The site on this target, a MAG6450 family protein from Lactobacillaceae, poses a mixed chemical problem. Leucines and a phenylalanine offer greasy surface, but lysines and arginines surround them, acidic residues are few, and stretches of loop present bare backbone. A binder has to bury nonpolar surface while still answering all that charge and polarity. The structures here are computed models, and every change in binding is a prediction, not a measurement.

The target chain, which may be one domain of a longer protein, reads: MSHKSLKKLTDKDQAPTTGIVSKLTDKDHSSVKFKLSIEGTLDSSYGFKNLRTTDAKAFSQFLIKTVGRELTITQAEDLFLRTDGPHGPKNEEEFYGETRKMMHFDNGSRDFRIHGYYNDDSYFVICRIDPHHKFKY
The binder, a 64-residue minibinder, starts as: MDKEKVVEEILKVLDDDDYDKDKVKDAGRKVFLKNYGIDDFDEEFIDVMLLLAKYFKENGIKLR

The predicted pose of the binder on its target:
């Protein structure tokens, strides 16, 4: 209920969660197409200006295999999301003013990585292009 | 191509229950190279790998 002060103080001791996050997971991602967004300057040393011709082709292959195939988010993750064994990388980093849950994708090759997070519209926001797997997390 | 049959061949290459994404992709490449001379992520390969991912989910198999 929405009484501001007294009910809030009482409920604070017990009430941690909303169910919204748990209900939005795989179902929404299985029906939403994988799309990219650029919302700021990419991490230094991992931006577009640092790509050689072969690196740009590897990025293009990532786009062809995901966006170009109209994959859903779930399908793109099934094929290209790096989990690095049983623990999977759940990395949190500061990007664009907030702490972001960072995810790493490959393009089918062993070395290419692209790093980012999903924004509120479920676009994958690009933060790094790491064609040679040199980033250490 | 019969994509379900290709999935079965990939599963035979994998042999048992220790799967990770790199092993699965390598098995897929091996089967495609052997049978079709293809070792790249083309449209047919992606379709087969999506079917394989669906098989793992339907059977409760988690990749490492």
């Amino acid at each position: 209920m929405s009484h501001k002060s007294l009910k809030k103080l009482t409920d604070k001791d017990q009430a941690p969660t909303t169910g919204i996050v748990s209900k939005l997971t795989d179902k929404d991602h299985s029906s939403v197409k994988f799309k990219l967004s650029i919302e700021g300057t990419l991490d230094s040393s991992y931006g577009f200006k640092n790509l050689r011709t072969t690196d740009a082709k590897a990025f293009s292959q990532f786009l062809i295999k995901t966006v170009g195939r109209e994959l859903t988010i779930t399908q793109a993750e099934d094929l290209f999301l790096r989990t690095d064994g049983p623990h999977g990388p759940k990395n949190e980093e500061e990007f664009y003013g907030e702490t972001r849950k960072m995810m790493h994708f490959d393009n089918g090759s062993r070395d290419f990585r692209i790093h980012g997070y999903y924004n509120d519209d479920s676009y994958f926001v690009i933060c790094r292009i790491d064609p040679h797997h040199k980033f250490k997390y | 191509m019969d994509k379900e049959k290709v999935v079965e061949e990939i599963l035979k290459v994998l042999d048992d229950d220790d799967y990770d994404k790199d092993k699965v992709k390598d098995a897929g490449r091996k089967v495609f190279l052997k049978n079709y001379g293809i070792d790249d992520f083309d449209e047919e390969f992606i379709d087969v790998m999506l079917l394989l991912a669906k098989y793992f989910k339907e059977n409760g198999i988690k990749l490492r």

In the starting model, helices 2 and 3 of the binder and the loop between them do most of the work. Helix 2 reaches the target's loops through K21, D22, K25, D26 and R29. Helix 3 lies along the target's helical surface, with I46 and L50 packing there.

The first candidate changes the middle of helix 2: K25→M. The binder's K25 hydrogen-bonds to the backbone of target L79 and pairs with target D106, but sits close to target R82, a like charge. The predicted outcome for binding is a large improvement, and K25→M joins the current lead. M25 packs against target L79 and G108, while the binder's K21 now hydrogen-bonds to the L79 backbone. A likely reason is that an uncharged, nonpolar side chain suits L79 and ends the repulsion with R82.

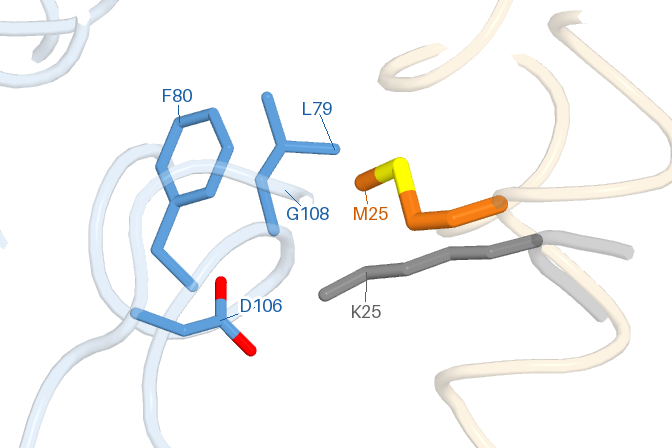
K25→M on the binder, old side chain gray and new one orange, with target residues L79, F80, D106 and G108 in blue. In every panel, a dashed line is a polar contact in that particular model; some don't hold up in repeat predictions, and the text doesn't count them.

Further along helix 2, the next candidate is R29→E. The binder's R29 hydrogen-bonds to the backbone of target G108. Scored against the target, the variant shows a predicted loss in affinity, so R29 stays. E29 finds no lasting contact, and the binder's D40 also loses its salt bridge with target K65 as the pose shifts. The lost hydrogen bond to G108 probably contributes.

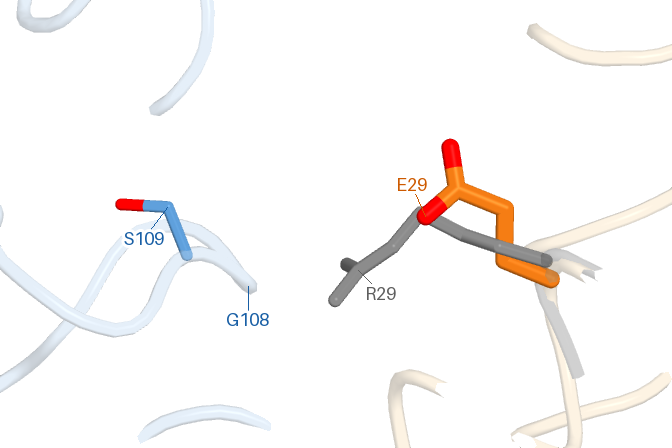
R29→E on the binder, with target residues G108 and S109.

At the start of helix 3, the binder's E43 packs against target R69 and forms a salt bridge with it. The substitution E43→K puts a positive charge there instead. It is likely an improvement, by the prediction, and it is carried forward. K43 still packs on R69, but the salt bridge is gone. The contacts don't explain the gain; on charge alone, one would expect the opposite.

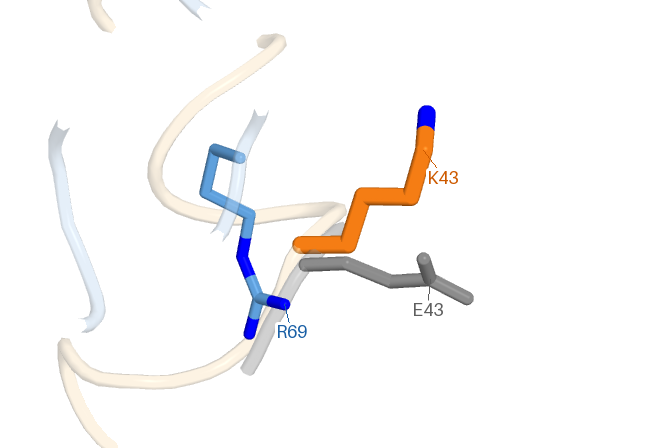
E43→K on the binder, with target residue R69.

Back on helix 2, a change is made to D22, which bridges to target R82 and R110 and packs on R110: D22→M. The predicted outcome for binding is a decline, and the current lead keeps its aspartate. M22 packs on target G108, S109 and R110, so it gains surface contact but can form neither salt bridge. Losing a negative charge between two arginines is the plausible cost.

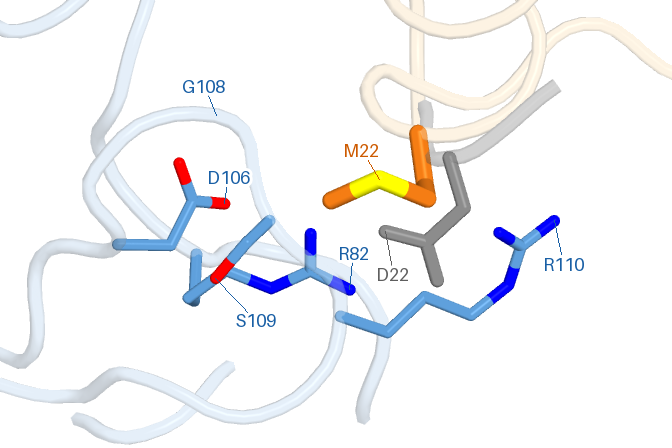
D22→M on the binder, with target residues R82, D106, G108, S109 and R110.

The next candidate, E8→W, lies on helix 1, where the binder's E8 has no lasting contact with the target. The model predicts essentially no change in affinity, and the lead is unchanged. W8 makes no lasting contact either, so its large aromatic ring probably has nothing to work on.

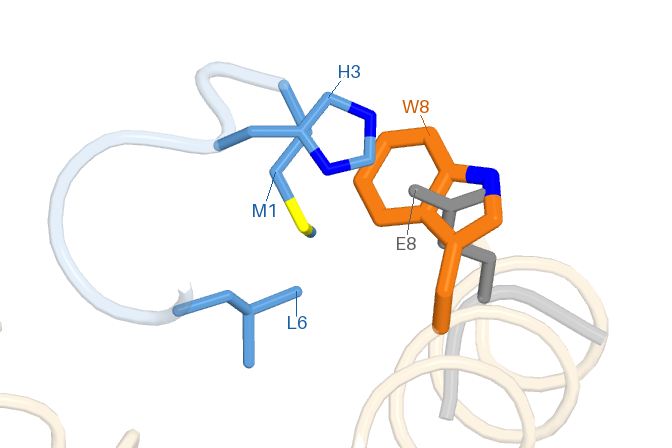
E8→W on the binder, with target residues M1, H3 and L6.

Position 43 comes up again as K43→M, which replaces the lysine packed on target R69 with a neutral side chain of similar length. It is likely a setback, according to the prediction, and K43 remains. M43 still packs on R69, though the binder's M25 loses its packing on target L79 and F41 its packing on target I64. Since the R69 packing survives, the missing positive charge may be what matters.

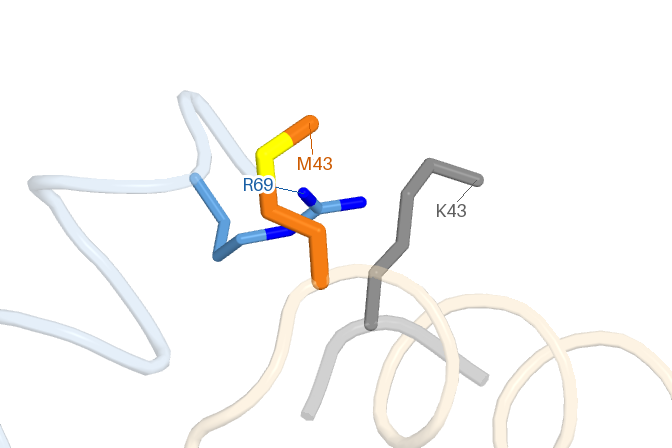
K43→M on the binder, with target residue R69.

The substitution K21→L tests the helix 2 lysine that hydrogen-bonds to the backbone of target L79 and packs on target F80 and R82. A decline in binding is predicted, and K21 stays. L21 keeps only the packing on R82. Leucine is nonpolar and cannot replace the side-chain hydrogen bond, which is the likely reason.

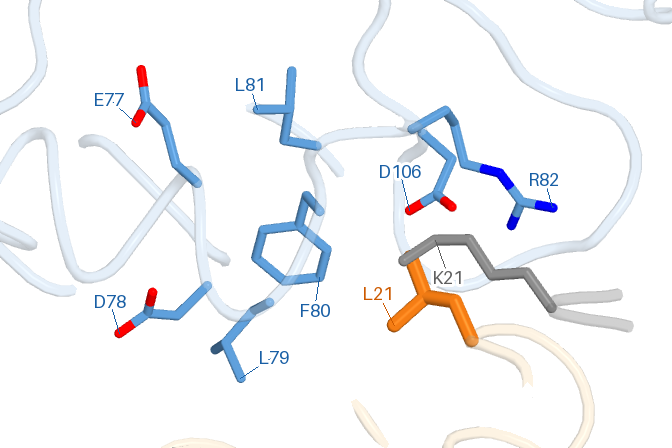
K21→L on the binder, with target residues E77, D78, L79, F80, L81, R82 and D106.

R29→Q is a milder swap than the earlier glutamate, removing the charge from R29 but keeping a polar side chain. As before, the old residue hydrogen-bonds to the backbone of target G108. Scored against the target, it gives a predicted loss in affinity and is dropped. Q29 makes only slight contact with G108, and the binder's D40 again loses its bridge to target K65. Glutamine is shorter than arginine, and probably cannot hold the same hydrogen bond.

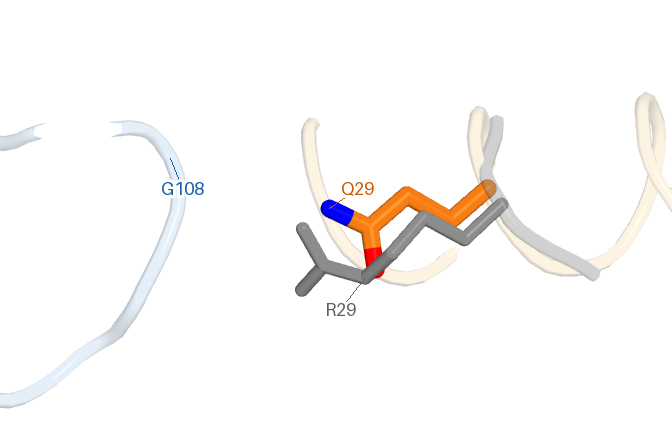
R29→Q on the binder, with target residue G108.

On helix 3, the binder's I46 packs on target K65 and R69. I46→T makes that side chain smaller and more polar. It is likely a wash, as predicted, and isoleucine stays in the lead. T46 makes only slight contact with target R69, L71 and L79. The pose shifts, though: the binder's F41 now packs on target F80 and its A53 on target D78, which may offset what is lost.

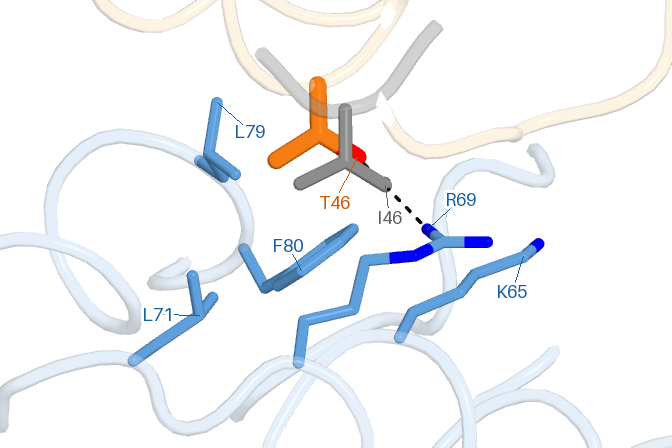
I46→T on the binder, with target residues K65, R69, L71, L79 and F80.

K21→N returns to the helix 2 lysine and its contacts with target L79, F80 and R82, this time with a polar replacement. The predicted outcome for binding is a decline, so K21 holds its place. N21, like leucine before it, keeps only the packing on R82. Asparagine can hydrogen-bond but is much shorter, so it probably falls short of the L79 backbone.

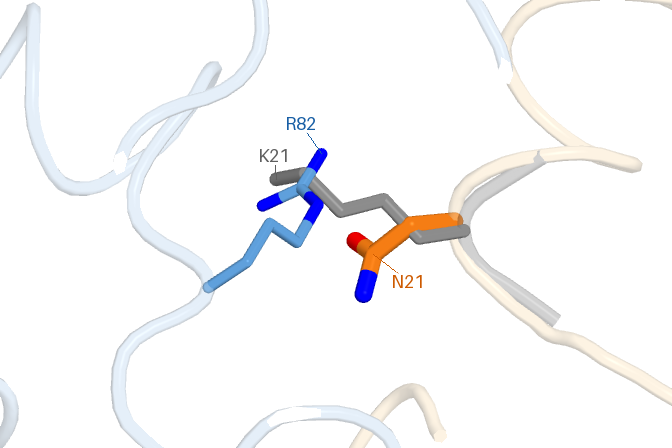
K21→N on the binder, with the old binder laid onto the new pose and target residue R82 shown.

The candidate E4→S removes a negative charge from helix 1, at a position without lasting target contact. Its predicted affinity is about the same, and the lead does not change. The pose shifts, but S4 still touches nothing consistently, which fits the flat result.

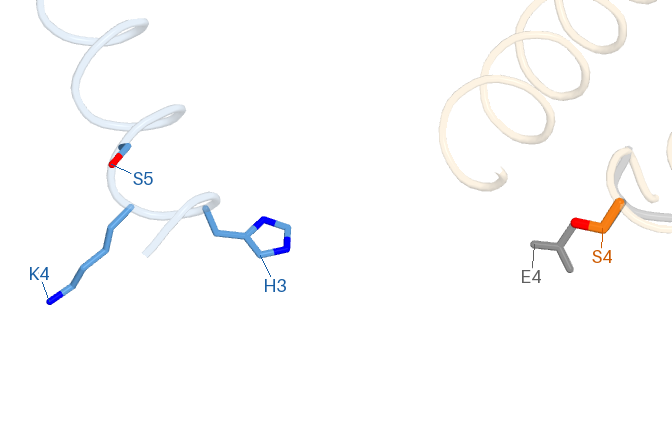
E4→S on the binder, with target residues H3, K4 and S5.

Also on helix 1, L11→M trades one nonpolar side chain for another, again at a position that makes no lasting contact. It is likely a wash, the model suggests, and is not carried forward. M11 makes no lasting contact either, so there is little at the interface for it to alter.

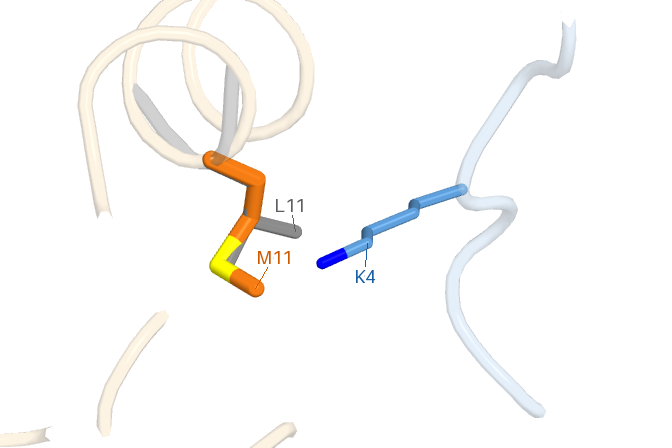
L11→M on the binder, with the old binder laid onto the new pose and target residue K4 shown.

Helix 3 offers M49, which makes only slight contact with target L79. The substitution is M49→V. A large decline in binding is predicted, and M49 stays. Yet V49 packs more fully on L79, and the only listed loss is the binder's F41 letting go of target I64. Neither contact accounts for so large a drop.

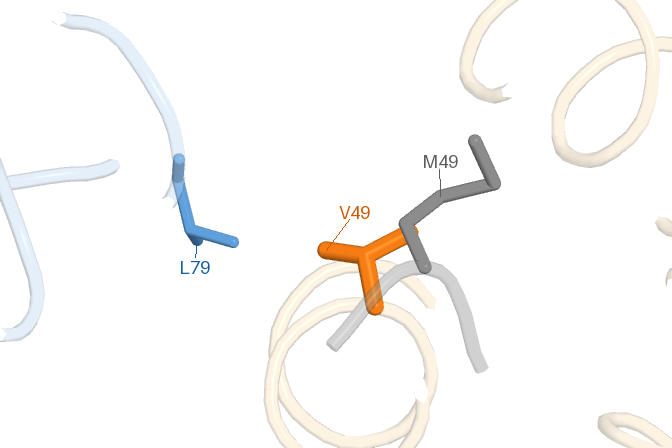
M49→V on the binder, with target residue L79.

In the loop before helix 3, the binder's F41 packs on target Q61, I64 and K65, and its backbone hydrogen-bonds to target R69. The candidate F41→L replaces the aromatic ring with a smaller nonpolar side chain. Scored against the target, it shows a predicted gain in affinity and enters the current lead. L41 keeps the packing on Q61 and K65 and the backbone hydrogen bond, but not the contact with I64. With fewer contacts listed than before, the interface doesn't show where the gain comes from.

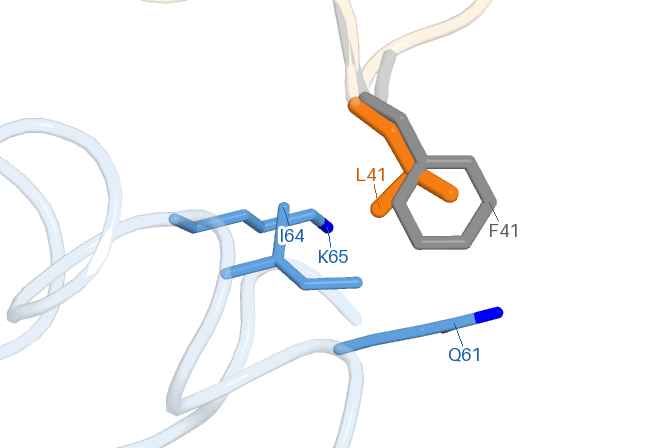
F41→L on the binder, with target residues Q61, I64 and K65.

K43→R exchanges one positive side chain for another where the lysine packs on target R69. It is likely a wash, by the prediction, and lysine remains. R43 also packs on R69, despite the like charge, and the binder's K57 gains packing on target D78. Keeping the positive charge is the simplest reason for so little change.

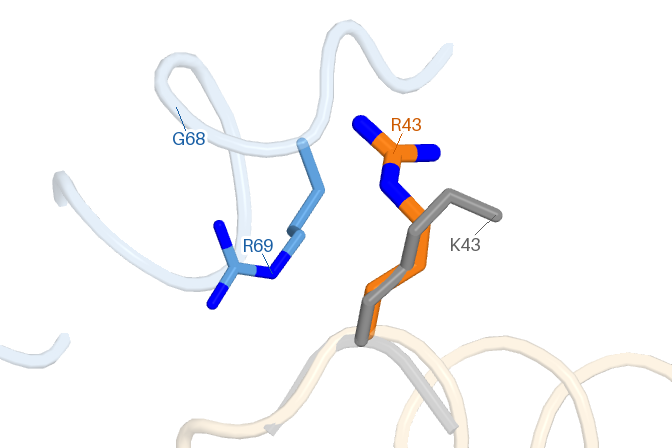
K43→R on the binder, with target residues G68 and R69.

Next to it in the loop, D42 makes only slight contact with target R69. D42→S takes away its negative charge. The predicted outcome for binding is no real change, and D42 is kept. S42 touches R69 just as lightly, so this aspartate probably contributes little.

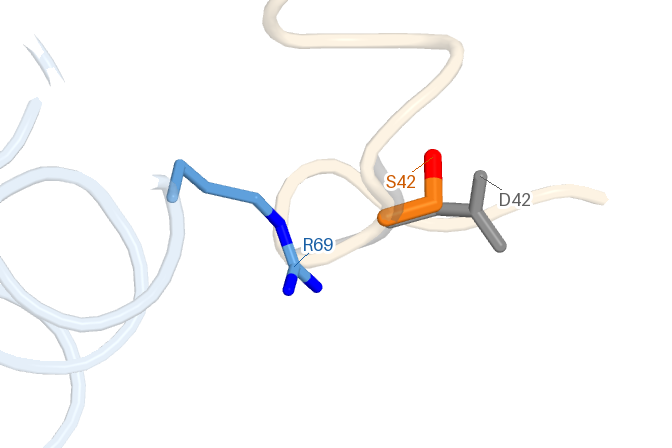
D42→S on the binder, with the old binder laid onto the new pose and target residue R69 shown.

The best design is therefore the lead carrying K25→M, E43→K and F41→L. It is predicted to bind far better than the starting binder, and its modelled interface is a confident one: MDKEKVVEEILKVLDDDDYDKDKVMDAGRKVFLKNYGIDDLDKEFIDVMLLLAKYFKENGIKLR

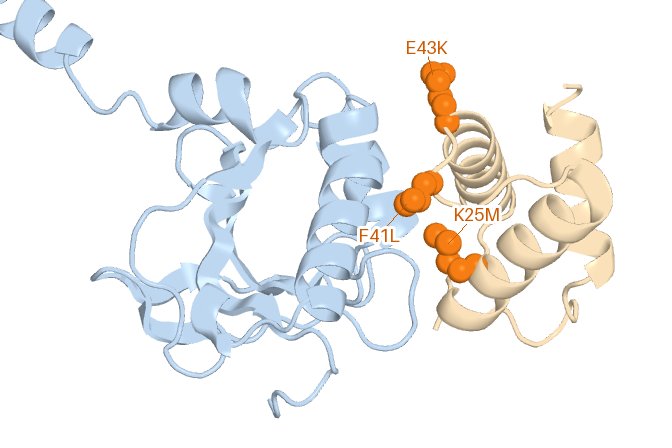
The whole final complex, target pale blue and binder pale orange, with the side chains that differ from the start as orange spheres.

What this target wants, as far as the predictions go, is a helix 2 that pairs polar reach with one greasy contact. Position 21 favors lysine, which can hydrogen-bond to the backbone of target L79; leucine and asparagine both lose that bond. Position 29 favors arginine for the backbone of target G108, and neither glutamate nor glutamine replaces it. Position 22 favors an acid facing target R82 and R110 over a nonpolar side chain. Between them, position 25 favors methionine over lysine, against target L79 and G108.

Around helix 3, position 43 favors a positive charge: lysine and arginine score alike, while glutamate and methionine do worse, though the contact with target R69 doesn't say why. Position 41 favors leucine over phenylalanine, and position 49 methionine over valine, both for reasons the contacts leave open. Position 46 tolerates threonine, and positions 4, 8 and 11 on helix 1 seem to matter little. The main things to avoid are giving up a side-chain hydrogen bond to the target's backbone, removing the acid that faces its arginines, and assuming that more contact always means better predicted binding.